# Side-chain replacements in a minibinder against a DUF2147 protein

The target was a DUF2147 domain-containing protein from Oxalobacteraceae.

Target sequence: MTNLSQRLLSKLAASCILISTFAQAQQPAQQGTAAESGRWITESGNLEVDIAPCGTDMCGTIVRVIANRSMSNPTVAMQPTNAGSPLGKKILFDLKPAEQGGWQGHIYNRENDKTYNSLIALIAPDQLKLTVYEDTPAHGKTQVWKRPDAQVPQ

Starting binder sequence: SREIQMHYEALASFVISLIRRHEAGKITPAEILKRLRRYERSMRKKYPAIYEYFKKLFRDLKEVLEEEIARRAAAARA

All structures and binding effects here were computed, not measured, and could be mistaken.

## The binder's first helix and the target's N-terminus

The first variant was R20K+H22F+S42A. In helix 1, Arg20 had hydrogen-bonded to the backbone of target Ala98 and lain against Gln100, while His22 touched target Leu4. Ser42, in helix 2, had hydrogen-bonded to target Asp126. Predicted affinity rose sharply, and this became the best design so far. Phe22 covered both Thr2 and Leu4 of the target, whereas Lys20 and Ala42 made only glancing contacts, and binder Lys46 lost its salt bridge to Asp126. A nonpolar ring beside a leucine was a plausible source of the gain, though the three replacements were not separated.

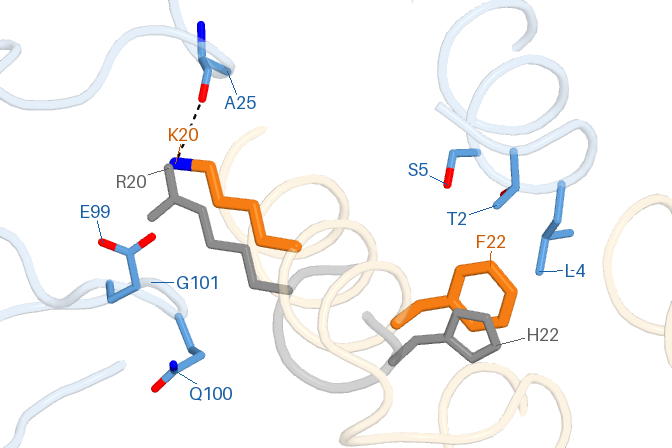
R20K and H22F near target Thr2, Leu4, Glu99 and Gln100, with old side chains gray, new ones orange and target residues blue. Dashes in these pictures mark polar contacts in a single prediction; only those that persist from model to model count as bonds in the text.

R2A+F22V changed Arg2, which had no lasting target contact, and the ring lying over target Thr2 and Leu4. The variant was expected to be a much weaker binder and was dropped. Val22 only grazed Leu4, and neighboring binder Glu23 lost its hold on Thr2. Valine was probably too short to support this end of the interface.

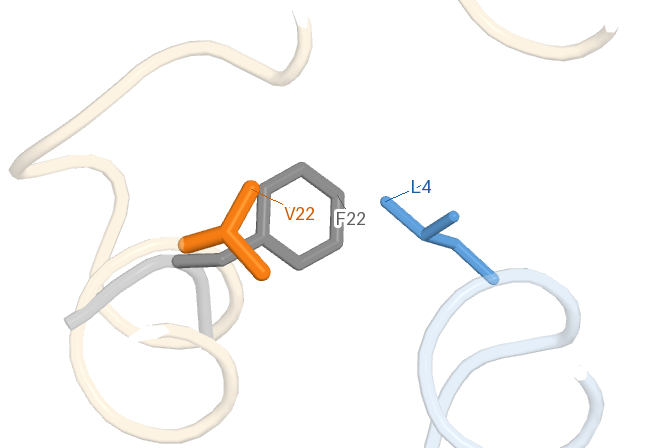
F22V beside target Leu4, with the old binder laid onto the new pose.

## Around the target's Ile123 and Pro125

Y39F+K46A altered two residues in helix 2. Tyr39 had rested on target Ala124 and Pro125, and Lys46 by now formed a salt bridge with target Asp149. The pair was predicted to destabilize the complex greatly and was not kept. No reliable binding pose emerged, so new contacts could not be read. Losing the tyrosine hydroxyl, the lysine charge or both may have been responsible.

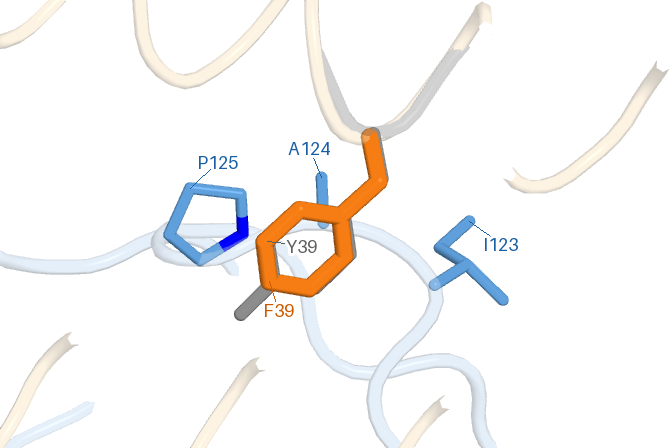
Y39F near target Ile123, Ala124 and Pro125, with the variant laid onto the earlier design's pose.

F14R+R38F+E67Q touched all three helices. Phe14 and Arg38 had both leaned on target Ile123, Arg38 also hydrogen-bonded to target Gln127, and Glu67 paired with target Arg7. Predicted affinity fell steeply, and the variant was discarded. Its placement on the target was uncertain. It put a charge where a ring had met a nonpolar side chain and removed two polar pairings, any of which could have been costly.

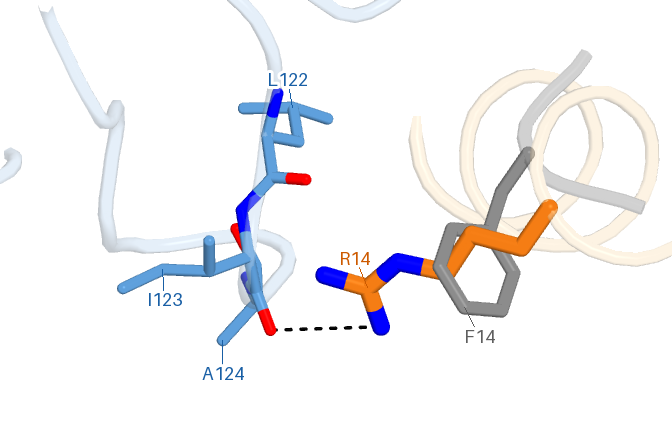
F14R beside target Leu122, Ile123 and Ala124.

In R38F+K46T+Y47H, the residues replaced were Arg38, at target Ile123 and Gln127, Lys46, paired with target Asp149, and loop residue Tyr47, which lay on target Pro125 and Asp126. A much weaker binder was expected, so none was retained. The complex could not be modelled with confidence. Removing two positive charges near the target's aspartates may have mattered, as may shrinking the ring over the proline.

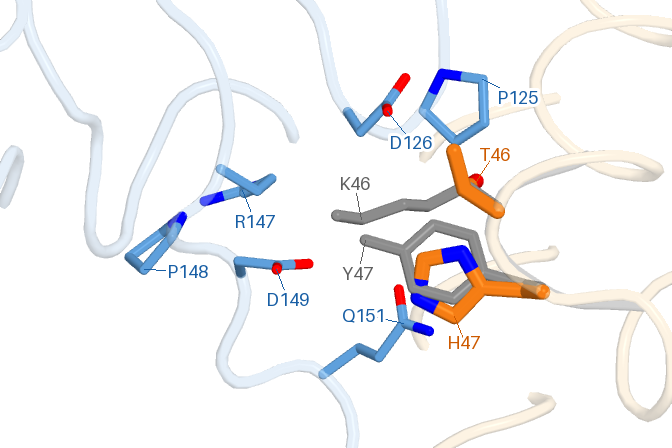
Y47H and K46T near target Pro125, Asp126 and Asp149, with the variant laid onto the earlier design's pose.

A10V+R38K enlarged Ala10, which had just brushed target Ala35 and Leu122, and exchanged the arginine at target Ile123 and Gln127 for lysine. Predicted affinity fell, and the best design so far stood. Val10 made fuller contact with Ala35, but Lys38 hardly engaged either former partner. Charge alone seemed insufficient at position 38, perhaps because arginine's broad, flat end can both pack and donate hydrogen bonds.

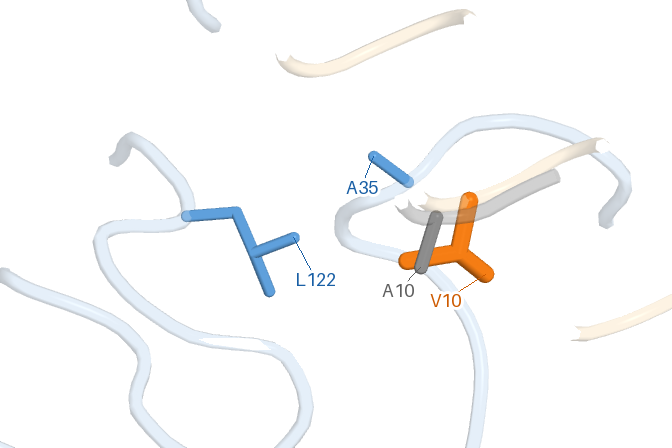
A10V beside target Ala35 and Leu122.

## Along the target's N-terminal helix

Y8F+F22H removed the hydroxyl by which Tyr8 bonded to the backbone of target Leu12, and returned histidine to the site over target Thr2 and Leu4. These replacements were predicted to destabilize the complex and were left behind. Phe8 lay against target Ser15, Cys16 and Ile19 without the hydrogen bond, and His22 reached only Leu4. The result fitted a preference for phenylalanine at 22, although the missing hydroxyl could also explain it.

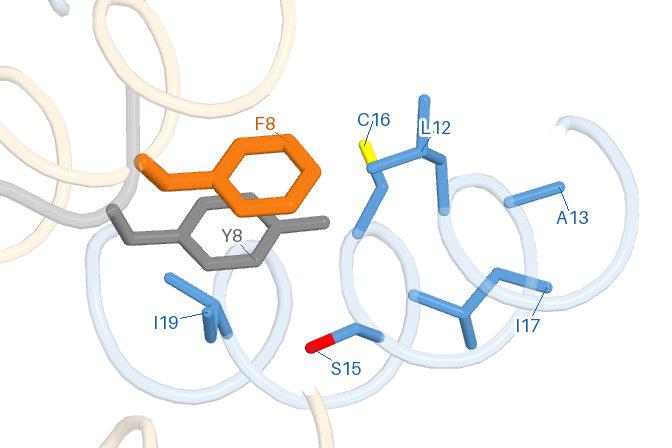
Y8F among target Leu12, Ser15, Cys16 and Ile19.

Next came Q5F+E23L+L57V. Gln5 had no persistent partner, Glu23 hydrogen-bonded to target Ser5 and to both the side chain and backbone of Thr2, and Leu57 in helix 3 sat against target Lys11, Leu12 and Ser15. The variant was expected to be a far weaker binder and was set aside. Phe5 found no partner, Leu23 merely skimmed Ser5, and Val57 kept only Ser15. Elsewhere, binder Tyr8 gained packing against target Leu12 and binder Ser13 a hydrogen bond to target Glu36, while binder Ala12 and Arg21 lost contacts. The missing glutamate bonds and the shorter side chain at 57 probably outweighed those gains.

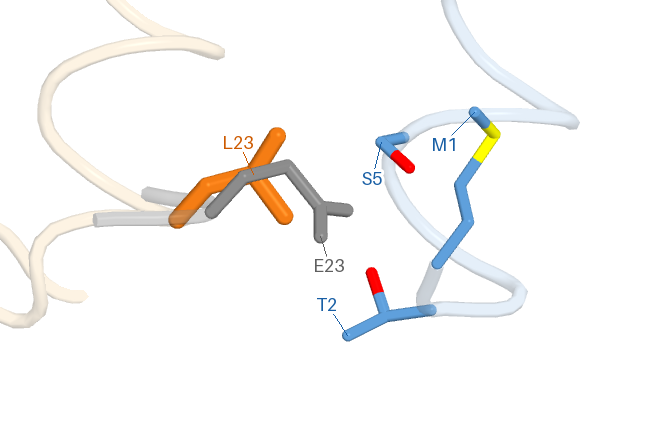
E23L near target Met1, Thr2 and Ser5.

L61N+L65I changed two helix 3 leucines that both touched target Leu8, with Leu65 also reaching Leu4. Predicted affinity dropped, and the variant was not adopted. Both new residues still met Leu8, but Ile65 no longer reached Leu4, and binder Leu57 lost contact with target Lys11. Asparagine's polar amide was probably a poor match for a leucine surface.

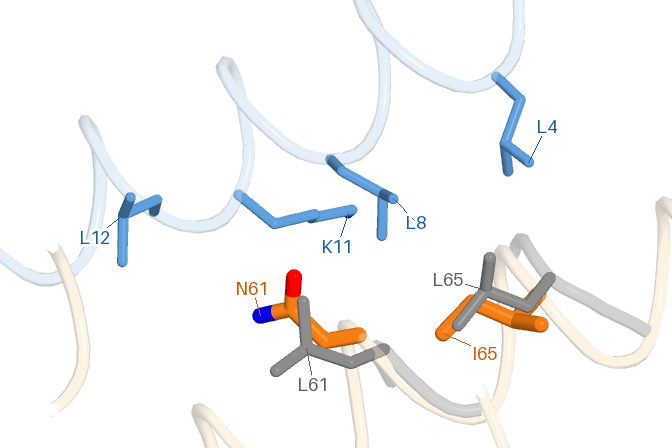
L61N and L65I facing target Leu4, Leu8, Lys11 and Leu12.

I19V+K20R+K46N shortened binder Ile19, which nestled among target Ser5, Leu8 and Leu9. It also replaced Lys20, in faint contact with target Glu99, and Lys46, the partner of target Asp149. The combination was predicted to destabilize the complex severely and was discarded. With no dependable pose, thinner packing at 19 and the loss of the salt bridge were only candidate explanations.

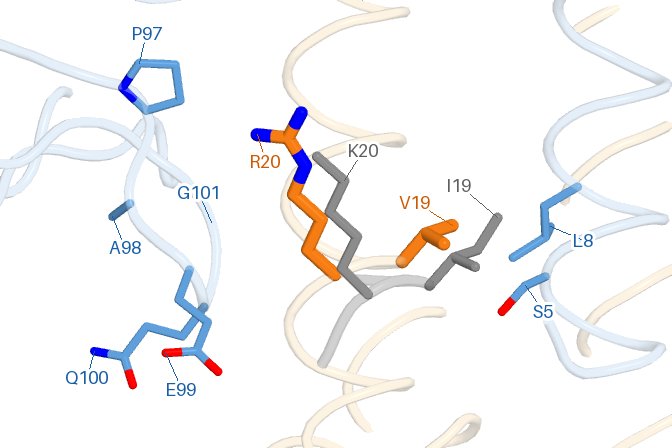
I19V and K20R near target Ser5, Leu8, Glu99 and Gln100.

Y8F+S13D+K46N replaced the tyrosine bonded to the target's Leu12 backbone, a serine that grazed target Ala35, and the lysine paired with target Asp149. Predicted affinity fell a long way, leaving the best design so far unchanged. No convincing pose was found. Besides removing two polar links, the variant may have brought Asp13 too near the like charge of target Glu36.

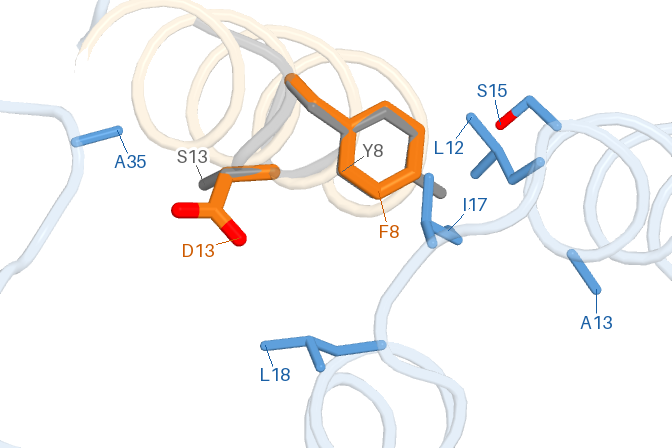
Y8F and S13D near target Leu12, Ser15 and Ala35, with the variant laid onto the earlier design's pose.

E9N+L65I combined a replacement at Glu9, which had no regular target contact, with one at the leucine touching target Leu4 and Leu8. This variant was expected to be a stronger binder and became the best design so far. Asn9 lightly touched target Pro28, and Ile65 contacted only Leu8, so the contacts did not explain the gain. Isoleucine was evidently tolerated at 65, which pointed to L61N as the likelier liability in the earlier pair.

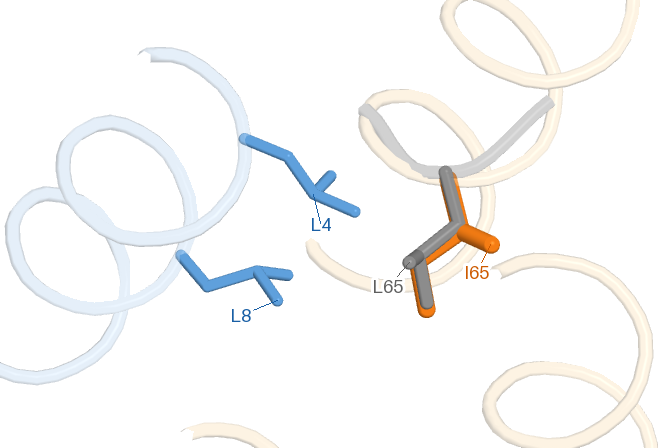
L65I beside target Leu4 and Leu8.

## The target's helix, strands and loops

F14L+M43L put leucine in place of both Phe14, on target Ile123, and Met43, on target Pro125. It was predicted to destabilize the complex strongly and was not carried forward. The binder had no well-defined pose. Since both sites stayed nonpolar, shape seemed to matter here: leucine lacks the flat face of phenylalanine and the flexible reach of methionine.

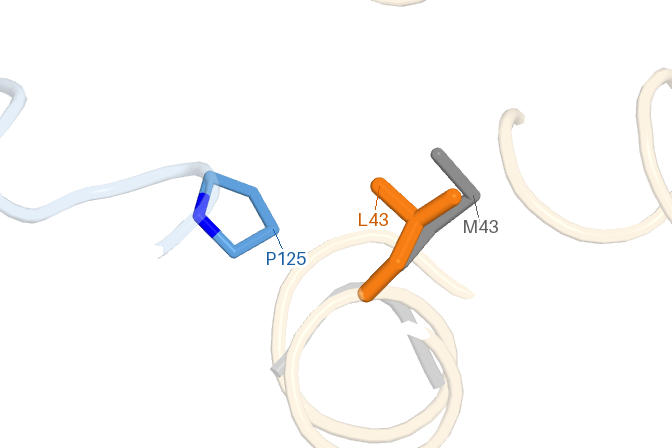
M43L beside target Pro125.

M43N+L61K+V64G replaced Met43 at target Pro125, Leu61 at target Leu8, and Val64, which spanned target Arg7, Leu8 and Lys11. A far weaker binder was expected, and the variant was dropped. Its pose was too uncertain to interpret. Three nonpolar side chains were gone, Lys61 may have been repelled by the target's basic residues, and glycine could have loosened helix 3.

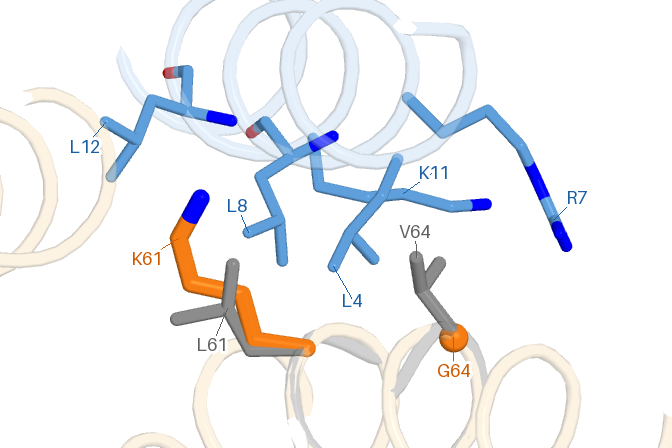
V64G and L61K facing target Arg7, Leu8 and Lys11, with the variant laid onto the earlier design's pose.

R2N+E23I changed Arg2, still without a stable partner, and Glu23, which lay against target Met1 and Thr2 and hydrogen-bonded to Thr2 and Ser5. Predicted affinity declined, so neither was kept. Ile23 made only marginal contact with Ser5. Like leucine before it, isoleucine could not accept hydrogen bonds through its side chain, the likely reason for the loss.

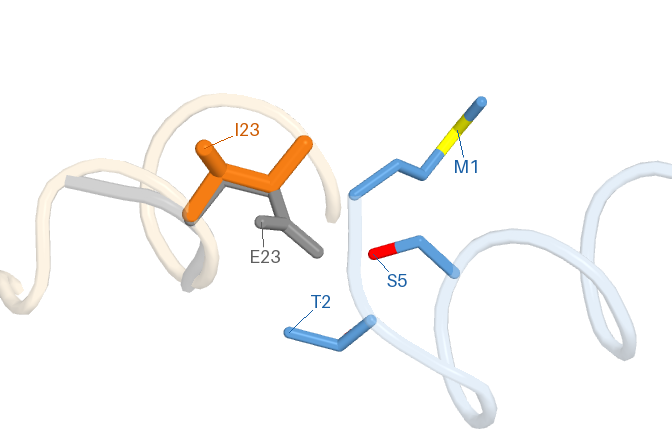
E23I near target Met1, Thr2 and Ser5.

S17G+R21Q altered helix 1 where Ser17 skimmed target Gln100, Gly101 and Gly102, and where Arg21 rested on Gln100. The pair was predicted to stabilize the complex and became the best design so far. Gly17 stayed in light contact with Gln100 and Gly101, and Gln21 still lay on Gln100. Smaller residues may have eased the approach to this part of the target, but the nearly unchanged contacts gave no clear reason.

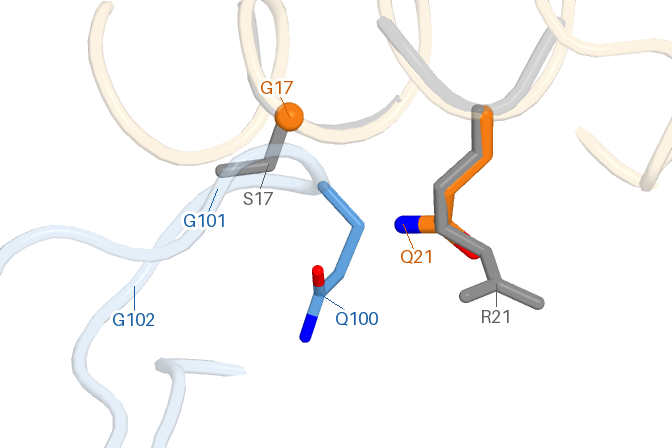
S17G and R21Q beside target Gln100, Gly101 and Gly102.

Y39R+F54N removed two rings: Tyr39, across target Ile123, Ala124 and Pro125, and Phe54 in helix 3, against target Ile19. Predicted affinity fell heavily, and the variant was not taken up. No trustworthy pose resulted. Charged and polar side chains were probably ill suited to these nonpolar patches.

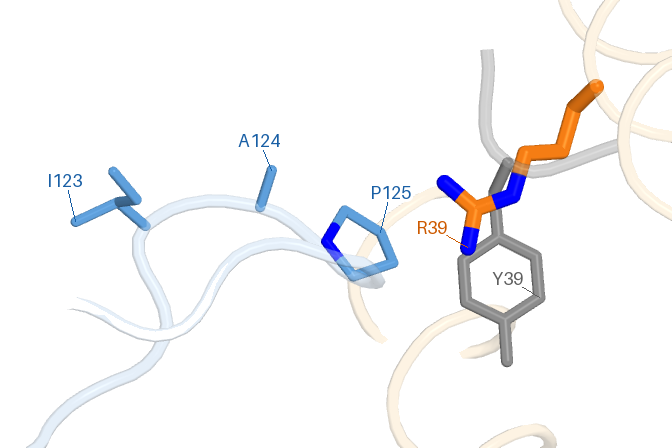
Y39R near target Ile123, Ala124 and Pro125.

Y47D+L57Y replaced the loop tyrosine on target Pro125 and Asp126 and the leucine against target Lys11 and Ser15. The variant was expected to be a much weaker binder and was discarded. It could not be placed reliably on the target. Asp47 may have repelled Asp126, and the bulkier Tyr57 may have crowded the target's helix.

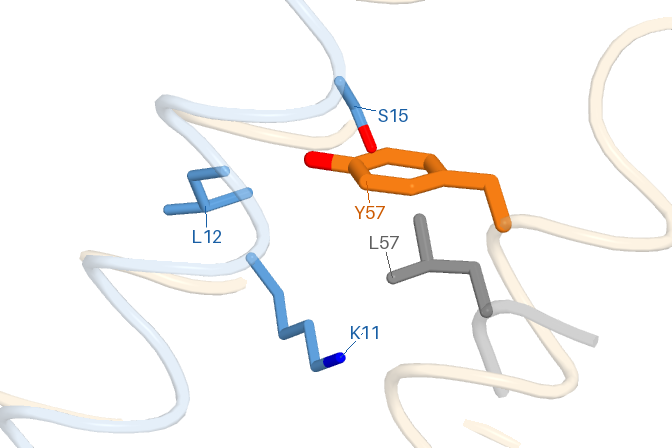
L57Y facing target Lys11, Leu12 and Ser15.

## What the predictions favored

The best design overall carried E9N+S17G+R20K+R21Q+H22F+S42A+L65I. It had a confidently modelled interface and was expected to be a much stronger binder than the start.

Final binder sequence: SREIQMHYNALASFVIGLIKQFEAGKITPAEILKRLRRYERAMRKKYPAIYEYFKKLFRDLKEVIEEEIARRAAAARA

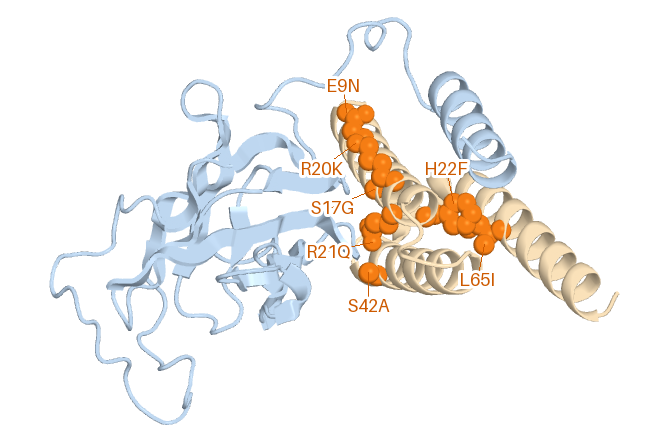
The whole final complex, with the target pale blue, the binder pale orange and side chains that differ from the start as orange spheres.

Every variant combined replacements, so the preferences at single positions were inferences. Along the target's N-terminal helix, the predictions favored nonpolar packing from binder Ile19, Phe54, Leu57, Leu61, Val64 and leucine or isoleucine at 65, with Phe22 over target Thr2 and Leu4. Polar anchors bordered this surface: binder Glu23 bonded to Thr2 and Ser5, Tyr8 to the Leu12 backbone, and Glu67 paired with Arg7.

At the target's Ile123 to Gln127 stretch, they favored binder Phe14, Tyr39, Met43 and Tyr47 for packing, and Arg38 for its hydrogen bond to Gln127. Lysine seemed preferred at 46, near the target's aspartates, although its salt bridge was absent from the final model. Near target Gln100, glycine at 17, lysine at 20 and glutamine at 21 were accepted.

The predictions argued against nonpolar residues at binder position 23, small ones at 22, polar or charged ones on the nonpolar patches, and added negative charge near the target's acidic residues. Even mild exchanges, such as tyrosine to phenylalanine or methionine to leucine, appeared only in variants with lower predicted affinity, suggesting that this target wanted matching shape and hydrogen bonds as well as nonpolar contact.